Engineer: The target is tRNA (guanine-N(1)-)-methyltransferase from Alphaproteobacteria: MTWKANILTLYPDIYPGYLGYSLLGKALEKKIWELNIYNLRDFGEGKHKTVDDKPFGGGAGMIIKPDILGDAIAETLIKNHDQQKLVYLSPKGKPFKQVDAEKFSQSNGVSILCGHFEGIDQRVIDIYEVEEISMGDYVLTGGEVASFAFLDAIIRLLPGVLGNEISIKDESFSDNLLEYPQYTKPQEYKNIKVPDVLLSGNHEKIAEWRREKSIEITEKNRPDLLKDKNTKK

The starting design is an 83-residue minibinder: MTTRFPISYREARRAVRRFRREEGDIGIAEYTVHPPGRRGYRATSIVFSADSLLAHLRAAVEDARREGRRPPTFTLRLTPARR

Predicted starting complex, target first:
């Protein structure tokens, strides 16, 4: 079965964009996955197809109206793709991790709500059981940019996308460690040499060095990955 | 290929199959679903398969039938996978 990415957006013309290039684009041509894009603006009100309004309780900005978004979800994503999980990419969602990408890749696809303005009405999330997923602790102007990273991380895991390399190798974030430093030719660059262990041909020593460096980098940049694994388990 | 008017599923099927024979695989299918007396919507599918596009259009027809409504019509704009 072809894996399906379904997107509800105010900006359909930016797709496929990035997703049409390189390995992801070749995977589209091979029918490993397909991309379906639905125009949220078509559900807007009046001559200008307005989709937003002021939030109750005050505050700056606007949010997407629930009746408009709900109608669009029902008419496009549910009627055509009712078997795919409905996702909203938002900094208030659960953090997206490699294990989540693996879960989505083992499903038959995903439907993505691309938000704009200050977000969407909570009742849409509650009624349609929308899964909120965070792509990081930052705010974007819209969910479309996040959808590229989200889909890239999932689709690369589909059979046939990455040659025959087994990313079934769960070495990415499986140990909650960041990647070790990488080196290639030349052996010396600006008076900095490749570490001797990597030139030694001793694969046991290389693996030991790589693990030590992964721990060191993780302690420096993401100590939370070490504490959460040890504390919460 | 671009349709000038909304067409039925049967007409869309013939047009898509003719496109496949003459132009090769579909790369991008832009289409509008036109339900009678209701709001329409635009969709774009990047499927590289005539059969996949037709399955999407057929699903819309079957959905209308299950709800006891007249089937939608479609406008299509098809772009081949290769130039």
């Amino acid at each position: 079965m072809t894996w399906k990415a379904n997107i509800l957006t105010l900006y359909p013309d930016i797709y496929p964009g990035y997703l049409g290039y390189s390995l992801l684009g070749k995977a589209l041509e091979k029918k490993i996955w397909e991309l379906n894009i639905y125009n949220l603006r078509d559900f807007g009100e009046g001559k200008h197809k307005t989709v937003d309004d002021k939030p109750f309780g005050g505050g700056a900005g606007m949010i997407i109206k629930p009746d408009i978004l709900g109608d669009a979800i029902a008419e496009t994503l549910i009627k055509n793709h009712d078997q795919q999980k409905l996702v909203y990419l938002s900094p208030k969602g659960k953090p997206f991790k490699q294990v989540d990408a693996e879960k989505f890749s083992q499903s038959n696809g995903v439907s993505i709500l691309c938000g704009h303005f200050e977000g969407i009405d909570q009742r849409v999330i509650d009624i349609y059981e929308v899964e909120e997923i965070s792509m990081g602790d930052y705010v974007l102007t819209g969910g479309e940019v996040a959808s590229f990273a989200f889909l890239d991380a999932i689709i690369r895991l589909l059979p046939g996308v990455l040659g025959n390399e087994i990313s079934i190798k769960d070495e990415s974030f499986s140990d909650n460690l960041l990647e070790y430093p990488q080196y290639t030719k030349p052996q010396e660059y600006k008076n900095i040499k490749v570490p001797d262990v990597l030139l030694s041909g001793n694969h046991e020593k290389i693996a030991e060095w790589r693990r030590e460096k992964s721990i060191e980098i993780t302690e420096k940049n993401r100590p939370d990955l070490l504490k959460d694994k040890n504390t919460k388990k | 290929m671009t349709t000038r008017f909304p067409i039925s599923y049967r007409e869309a099927r013939r047009a898509v199959r003719r496109f496949r024979r003459e132009e090769g695989d579909i790369g991008i299918a832009e289409y509008t679903v036109h339900p009678p007396g209701r709001r329409g919507y635009r969709a774009t599918s990047i499927v590289f398969s005539a059969d996949s596009l037709l399955a999407h259009l057929r699903a819309a027809v079957e959905d209308a039938r299950r709800e006891g409504r007249r089937p939608p019509t479609f406008t299509l704009r098809l772009t081949p996978a290769r130039r």

How does it sit?

Analyst: All structures and binding outcomes here are computed, not measured. The binder's second strand pairs with the target's backbone at L35, I37 and N39. Near one end, binder I46 rests against target P16, L28 and L35; near the other, binder Y41 meets the target's aromatic Y38 and F43. Flanking loops and the binder's second helix add contacts.

Engineer: Round one is Y41→S. Besides those aromatics, this tyrosine touches target T76 and hydrogen-bonds to N80. Is binding worse?

Analyst: Yes, predicted binding is far worse, and the variant cannot be placed reliably. Serine is probably too small to replace the ring's packing.

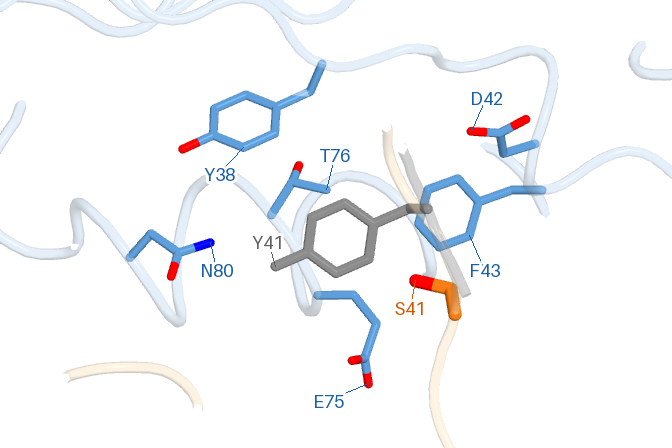
Y41→S overlaid on the earlier pose, with the old side chain gray, the new one orange and target residues, including Y38, F43 and T76, blue. Here and below, any dashes link polar atoms that lie close in one sampled model; the description keeps to bonds found in a majority of the models.

Engineer: Binder loop residue R38 forms a salt bridge with target E75, near K79. Is the R38→T version a better binder?

Analyst: No, it is predicted to be poorer. Its pose is uncertain, but losing the attraction to E75 may be responsible.

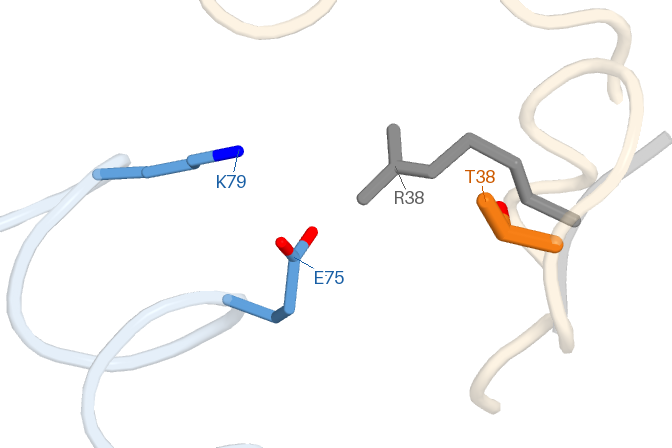
R38→T beside target E75 and K79.

Engineer: What does Y41→M, replacing the ring against target Y38, F43 and T76, do to engagement?

Analyst: Much weaker engagement is expected, with no dependable pose. Methionine is hydrophobic, but apparently cannot stand in for a flat ring bearing a hydroxyl.

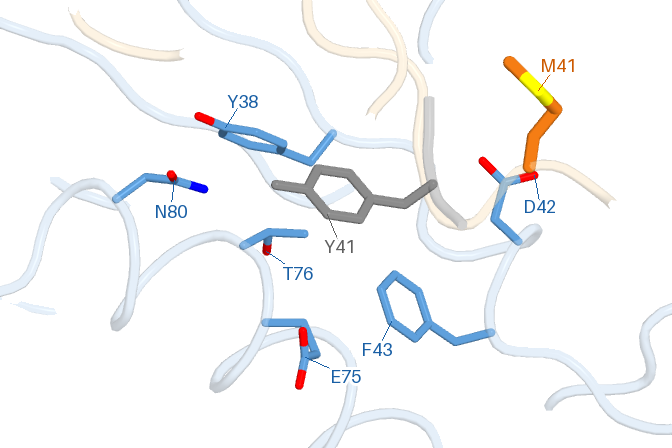
Y41→M overlaid on the earlier pose, near target Y38, F43 and T76.

Engineer: Binder P35, in a loop, has no steady contact, while strand residue R42 packs against target N39 and D42 and salt-bridges the latter. Does P35→R + R42→H make a better or worse binder?

Analyst: A better one, as modelled, and it becomes the working design. R35 forms a salt bridge with target E75, and binder S52 gains a hydrogen bond to target E34. H42 keeps the backbone bonds but loses the packing and salt bridge. This round alone cannot apportion the credit.

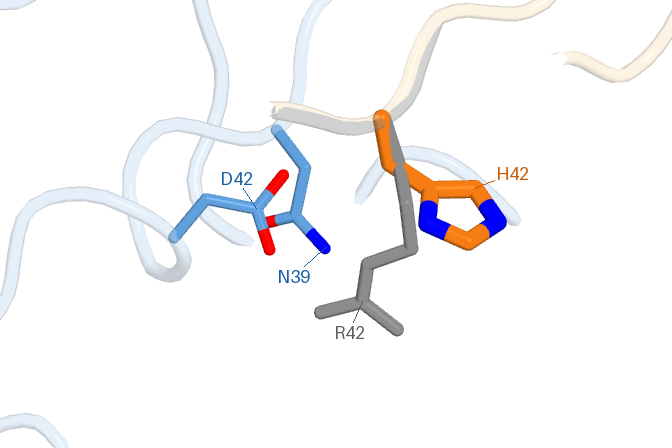
R42→H beside target N39 and D42.

Engineer: D63, on the binder's second helix, pairs with target K79 but lies near E75. Is binding worse after D63→R?

Analyst: No, it is predicted to bind better, so R63 stays. It packs against target A74 and E75, bonding to the former's backbone and salt-bridging the latter, while binder R35 and R38 gain salt bridges to target D71. Turning repulsion into attraction at this acidic patch likely helps.

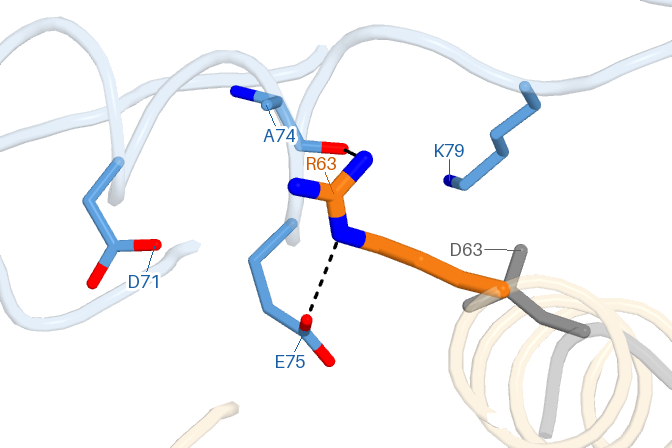
D63→R among target D71, A74, E75 and K79.

Engineer: Binder Y41 now touches target D42, F43, E75 and T76, with a hydrogen bond to E75. Is Y41→S an improvement in this setting?

Analyst: No, it is computed to be far poorer, again without a reliable pose. The added salt bridges apparently cannot compensate for the ring.

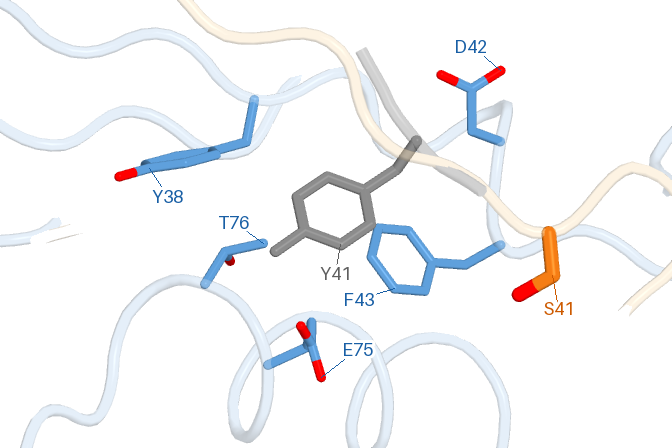
Y41→S overlaid on the earlier pose, near target D42, F43, E75 and T76.

Engineer: Binder H42 hydrogen-bonds to target N39 and D42. Predict the consequence of H42→R.

Analyst: Stronger engagement is expected, and the working design takes R42 back. It regains packing against target N39 and the D42 salt bridge, which seem to outweigh the like charge of target K49 nearby. That suggests P35→R drove the earlier paired gain.

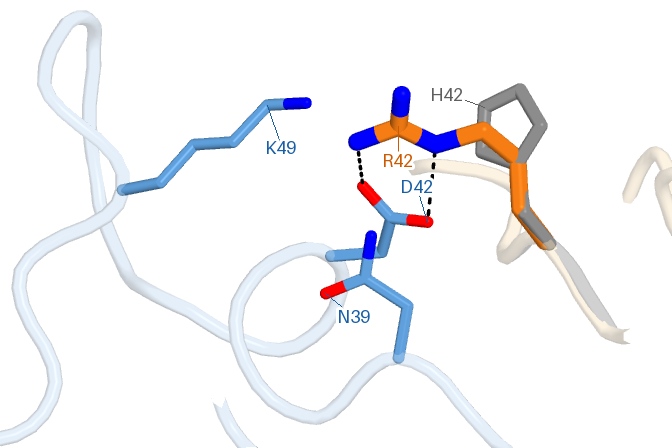
H42→R beside target N39, D42 and K49.

Engineer: A43, on the binder's pairing strand, rests against target Y38. Is A43→F better or worse?

Analyst: Far worse, by prediction. The ring reaches target Y38 and T76, but binder R42 loses its backbone bond to target N39 and its salt bridge to D42. The bulk probably pries the strands apart.

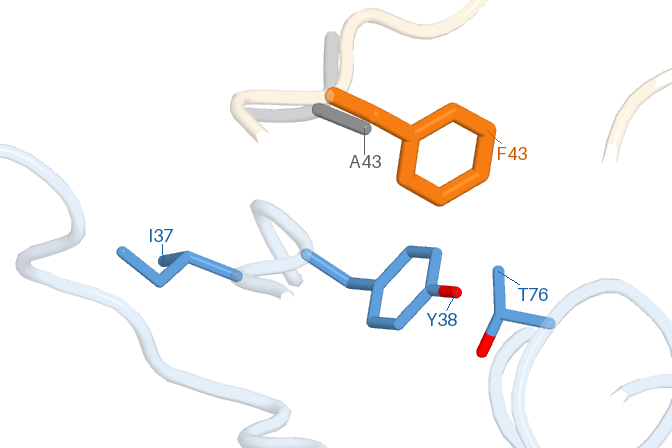
A43→F beside target I37, Y38 and T76.

Engineer: Binder R35 currently touches target F43 and salt-bridges D71. Does R35→P weaken binding?

Analyst: Yes, predicted binding is far worse. Proline makes no lasting contact, and binder Y41 loses its hydrogen bond to target E75. Either the lost reach or proline's constraint on the loop could explain it.

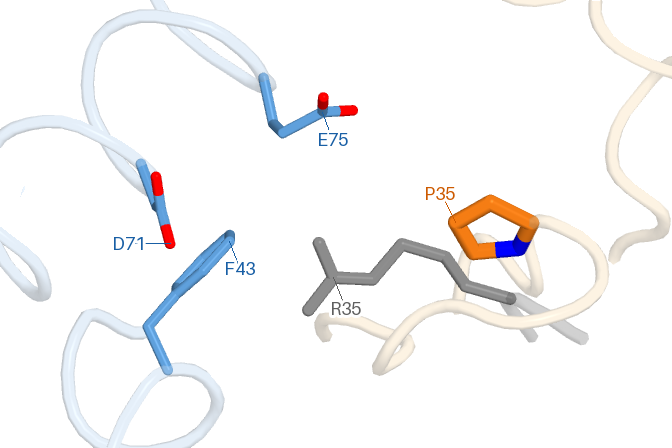
R35→P near target F43, D71 and E75.

Engineer: Binder V47, in the loop after the strand, leans on target E34. Is the V47→G version better?

Analyst: Yes, it is the better binder in the prediction, and is carried forward. Glycine only grazes target L28, K31, W33 and E34, while binder F48 trades its contacts with K31 for packing against E34. A more flexible loop may settle more comfortably, though the contacts alone don't explain the gain.

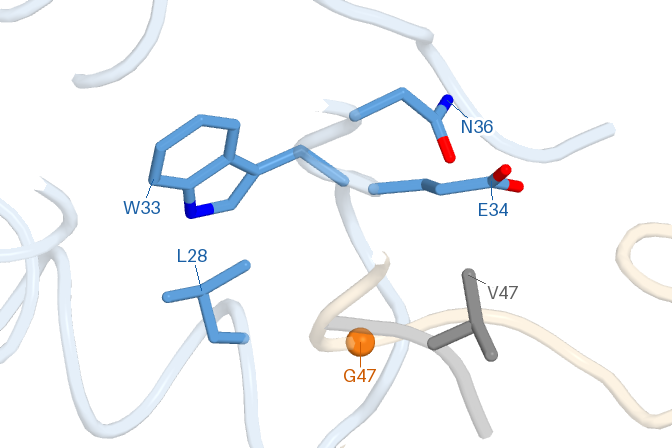
V47→G near target L28, W33, E34 and N36.

Engineer: With binder F48 now against target E34, what follows from F48→A?

Analyst: Engagement is predicted to strengthen, so A48 joins the working design. Alanine still touches E34, and the backbones of binder A48 and I26 both gain hydrogen bonds to target K31. Removing the ring may let these loops approach more closely.

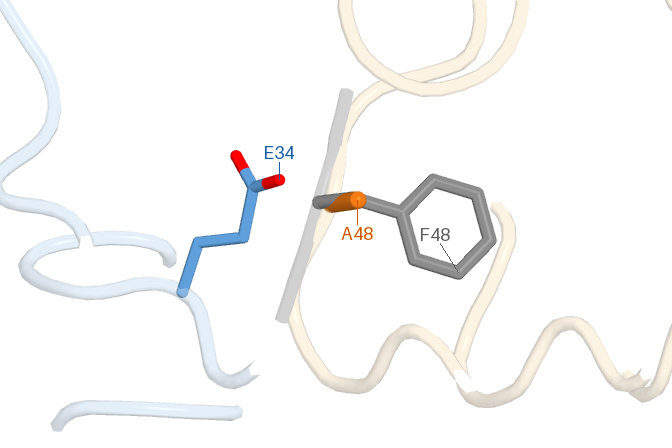
F48→A beside target E34.

Engineer: On the binder's second helix, S52 hydrogen-bonds to target E34, and H56 to target E34, N36 and K79. Does S52→H + H56→Q help or hurt?

Analyst: Neither; modelled binding stays comparable, and the pair is not kept. H52 retains the E34 bond and packs against target K4 and E34, whereas Q56 merely brushes target N36 and Y38. A gain and a loss might cancel, but neither substitution is assessed alone.

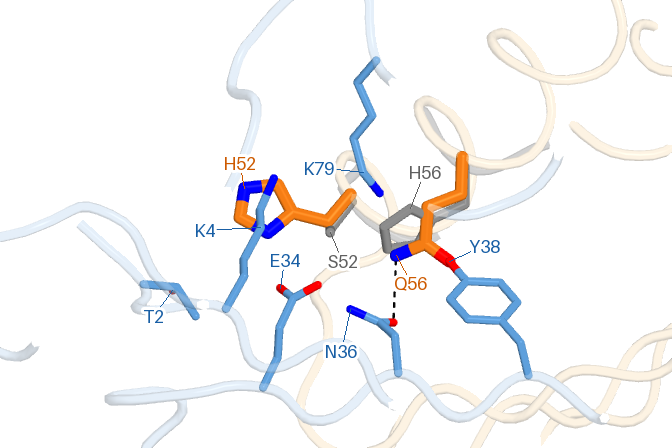
S52→H + H56→Q near target K4, E34, N36, Y38 and K79.

Engineer: Binder R35 now salt-bridges both target D71 and E75. Is binding worse after R35→H?

Analyst: No, it is predicted to be about the same, and R35 stays. Histidine hydrogen-bonds to E75, while binder R39 shifts toward target F43. The two salt bridges appear replaceable.

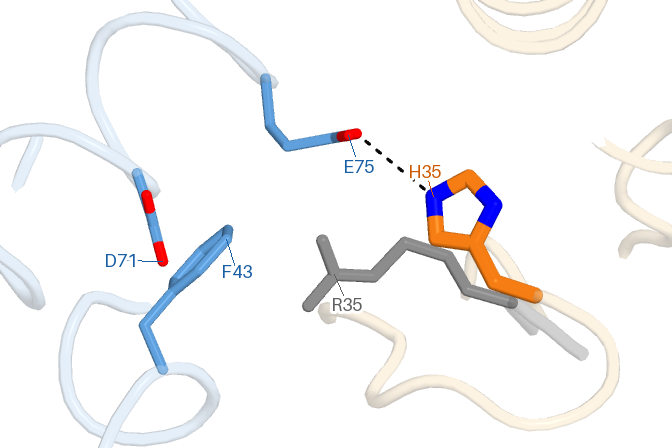
R35→H near target F43, D71 and E75.

Engineer: Binder Y41 lies against target F43, E75 and T76, still hydrogen-bonding to E75. Does Y41→P give a better binder?

Analyst: No, a far poorer one is predicted. Proline holds only the F43 contact, and binder R35 loses its bridge to target D71. As with serine and methionine, the missing ring is the likely cause, and proline may also distort the strand.

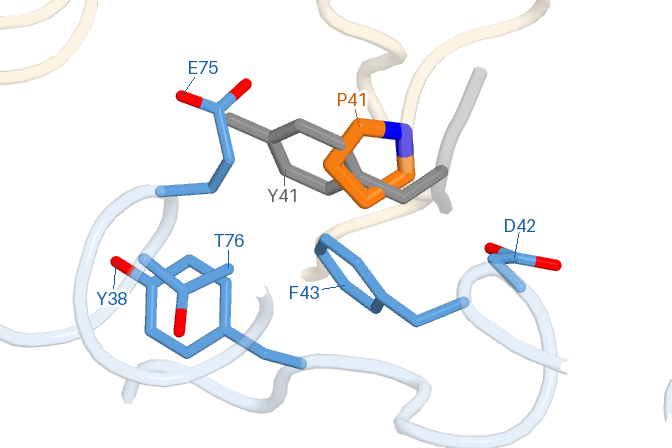
Y41→P near target F43, E75 and T76.

Engineer: Binder loop residue S49 scarcely reaches target K31. What should S49→Q do to engagement?

Analyst: No real change is expected, so S49 remains. Glutamine does lie against K31, but contact with a flexible lysine probably adds little.

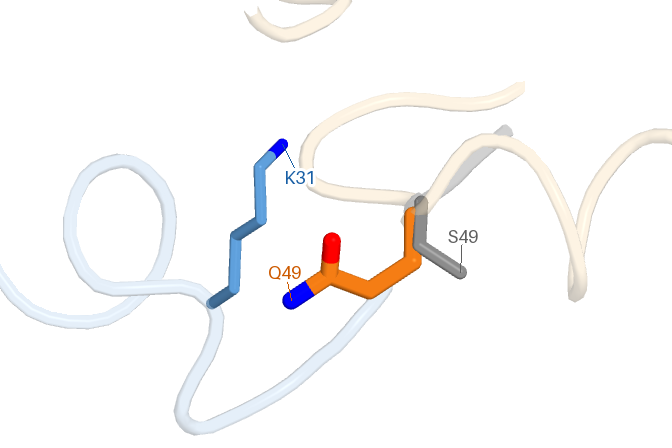
S49→Q beside target K31.

Engineer: R35→M replaces the binder arginine that pairs with target D71 and E75. Better or worse?

Analyst: Neither; computed binding is comparable, and the working design is unchanged. Methionine packs against E75, and binder R38 picks up a salt bridge there. With arginine, histidine and methionine on par, reaching this helix or simply avoiding proline seems to matter more than charge.

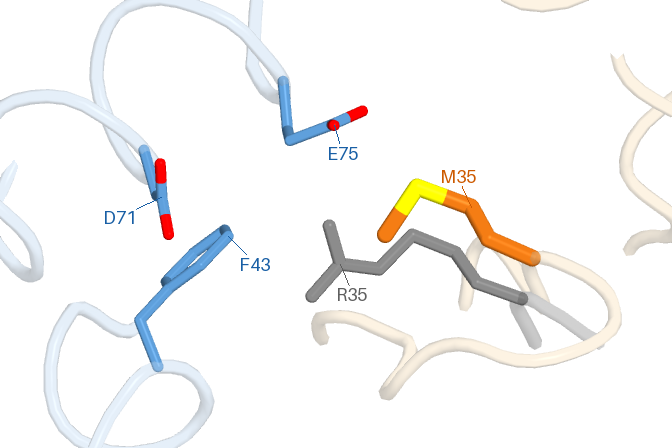
R35→M near target F43, D71 and E75.

Engineer: Which design ranks highest overall?

Analyst: The one carrying P35→R + V47→G + F48→A + D63→R, with R42 as at the start. It has a confidently modelled interface and is predicted to bind far better than the starting design.

Its sequence is: MTTRFPISYREARRAVRRFRREEGDIGIAEYTVHRPGRRGYRATSIGASADSLLAHLRAAVERARREGRRPPTFTLRLTPARR

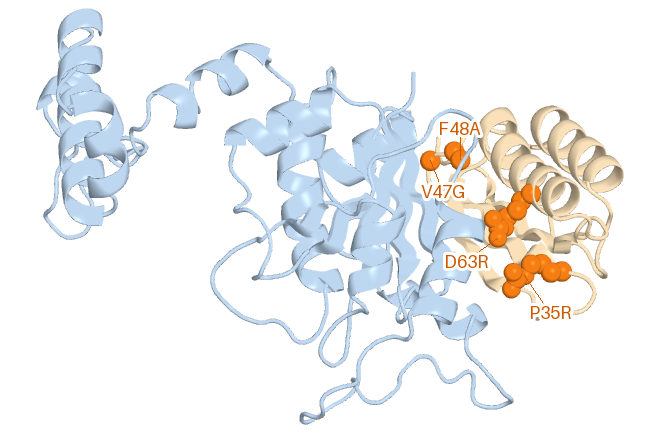
The whole final complex, with the target pale blue, the binder pale orange and side chains that differ from the start as orange spheres.

Engineer: What does this target want from a binder?

Analyst: The predictions favor a strand paired along target L35 to N39. On that binder strand, they favor tyrosine at 41 against target F43, E75 and T76, arginine at 42 facing target D42, and a small alanine at 43. Binder I46 supplies hydrophobic packing, though no round varies it.

Facing the target's acidic helix around E75, they prefer arginine to aspartate at binder position 63 and accept arginine, histidine or methionine at 35. In the loop after the strand, they favor small residues, glycine at 47 and alanine at 48. They argue against losing the ring at 41, bulk at 43, proline at 35 and, at least in the starting design, threonine in place of R38.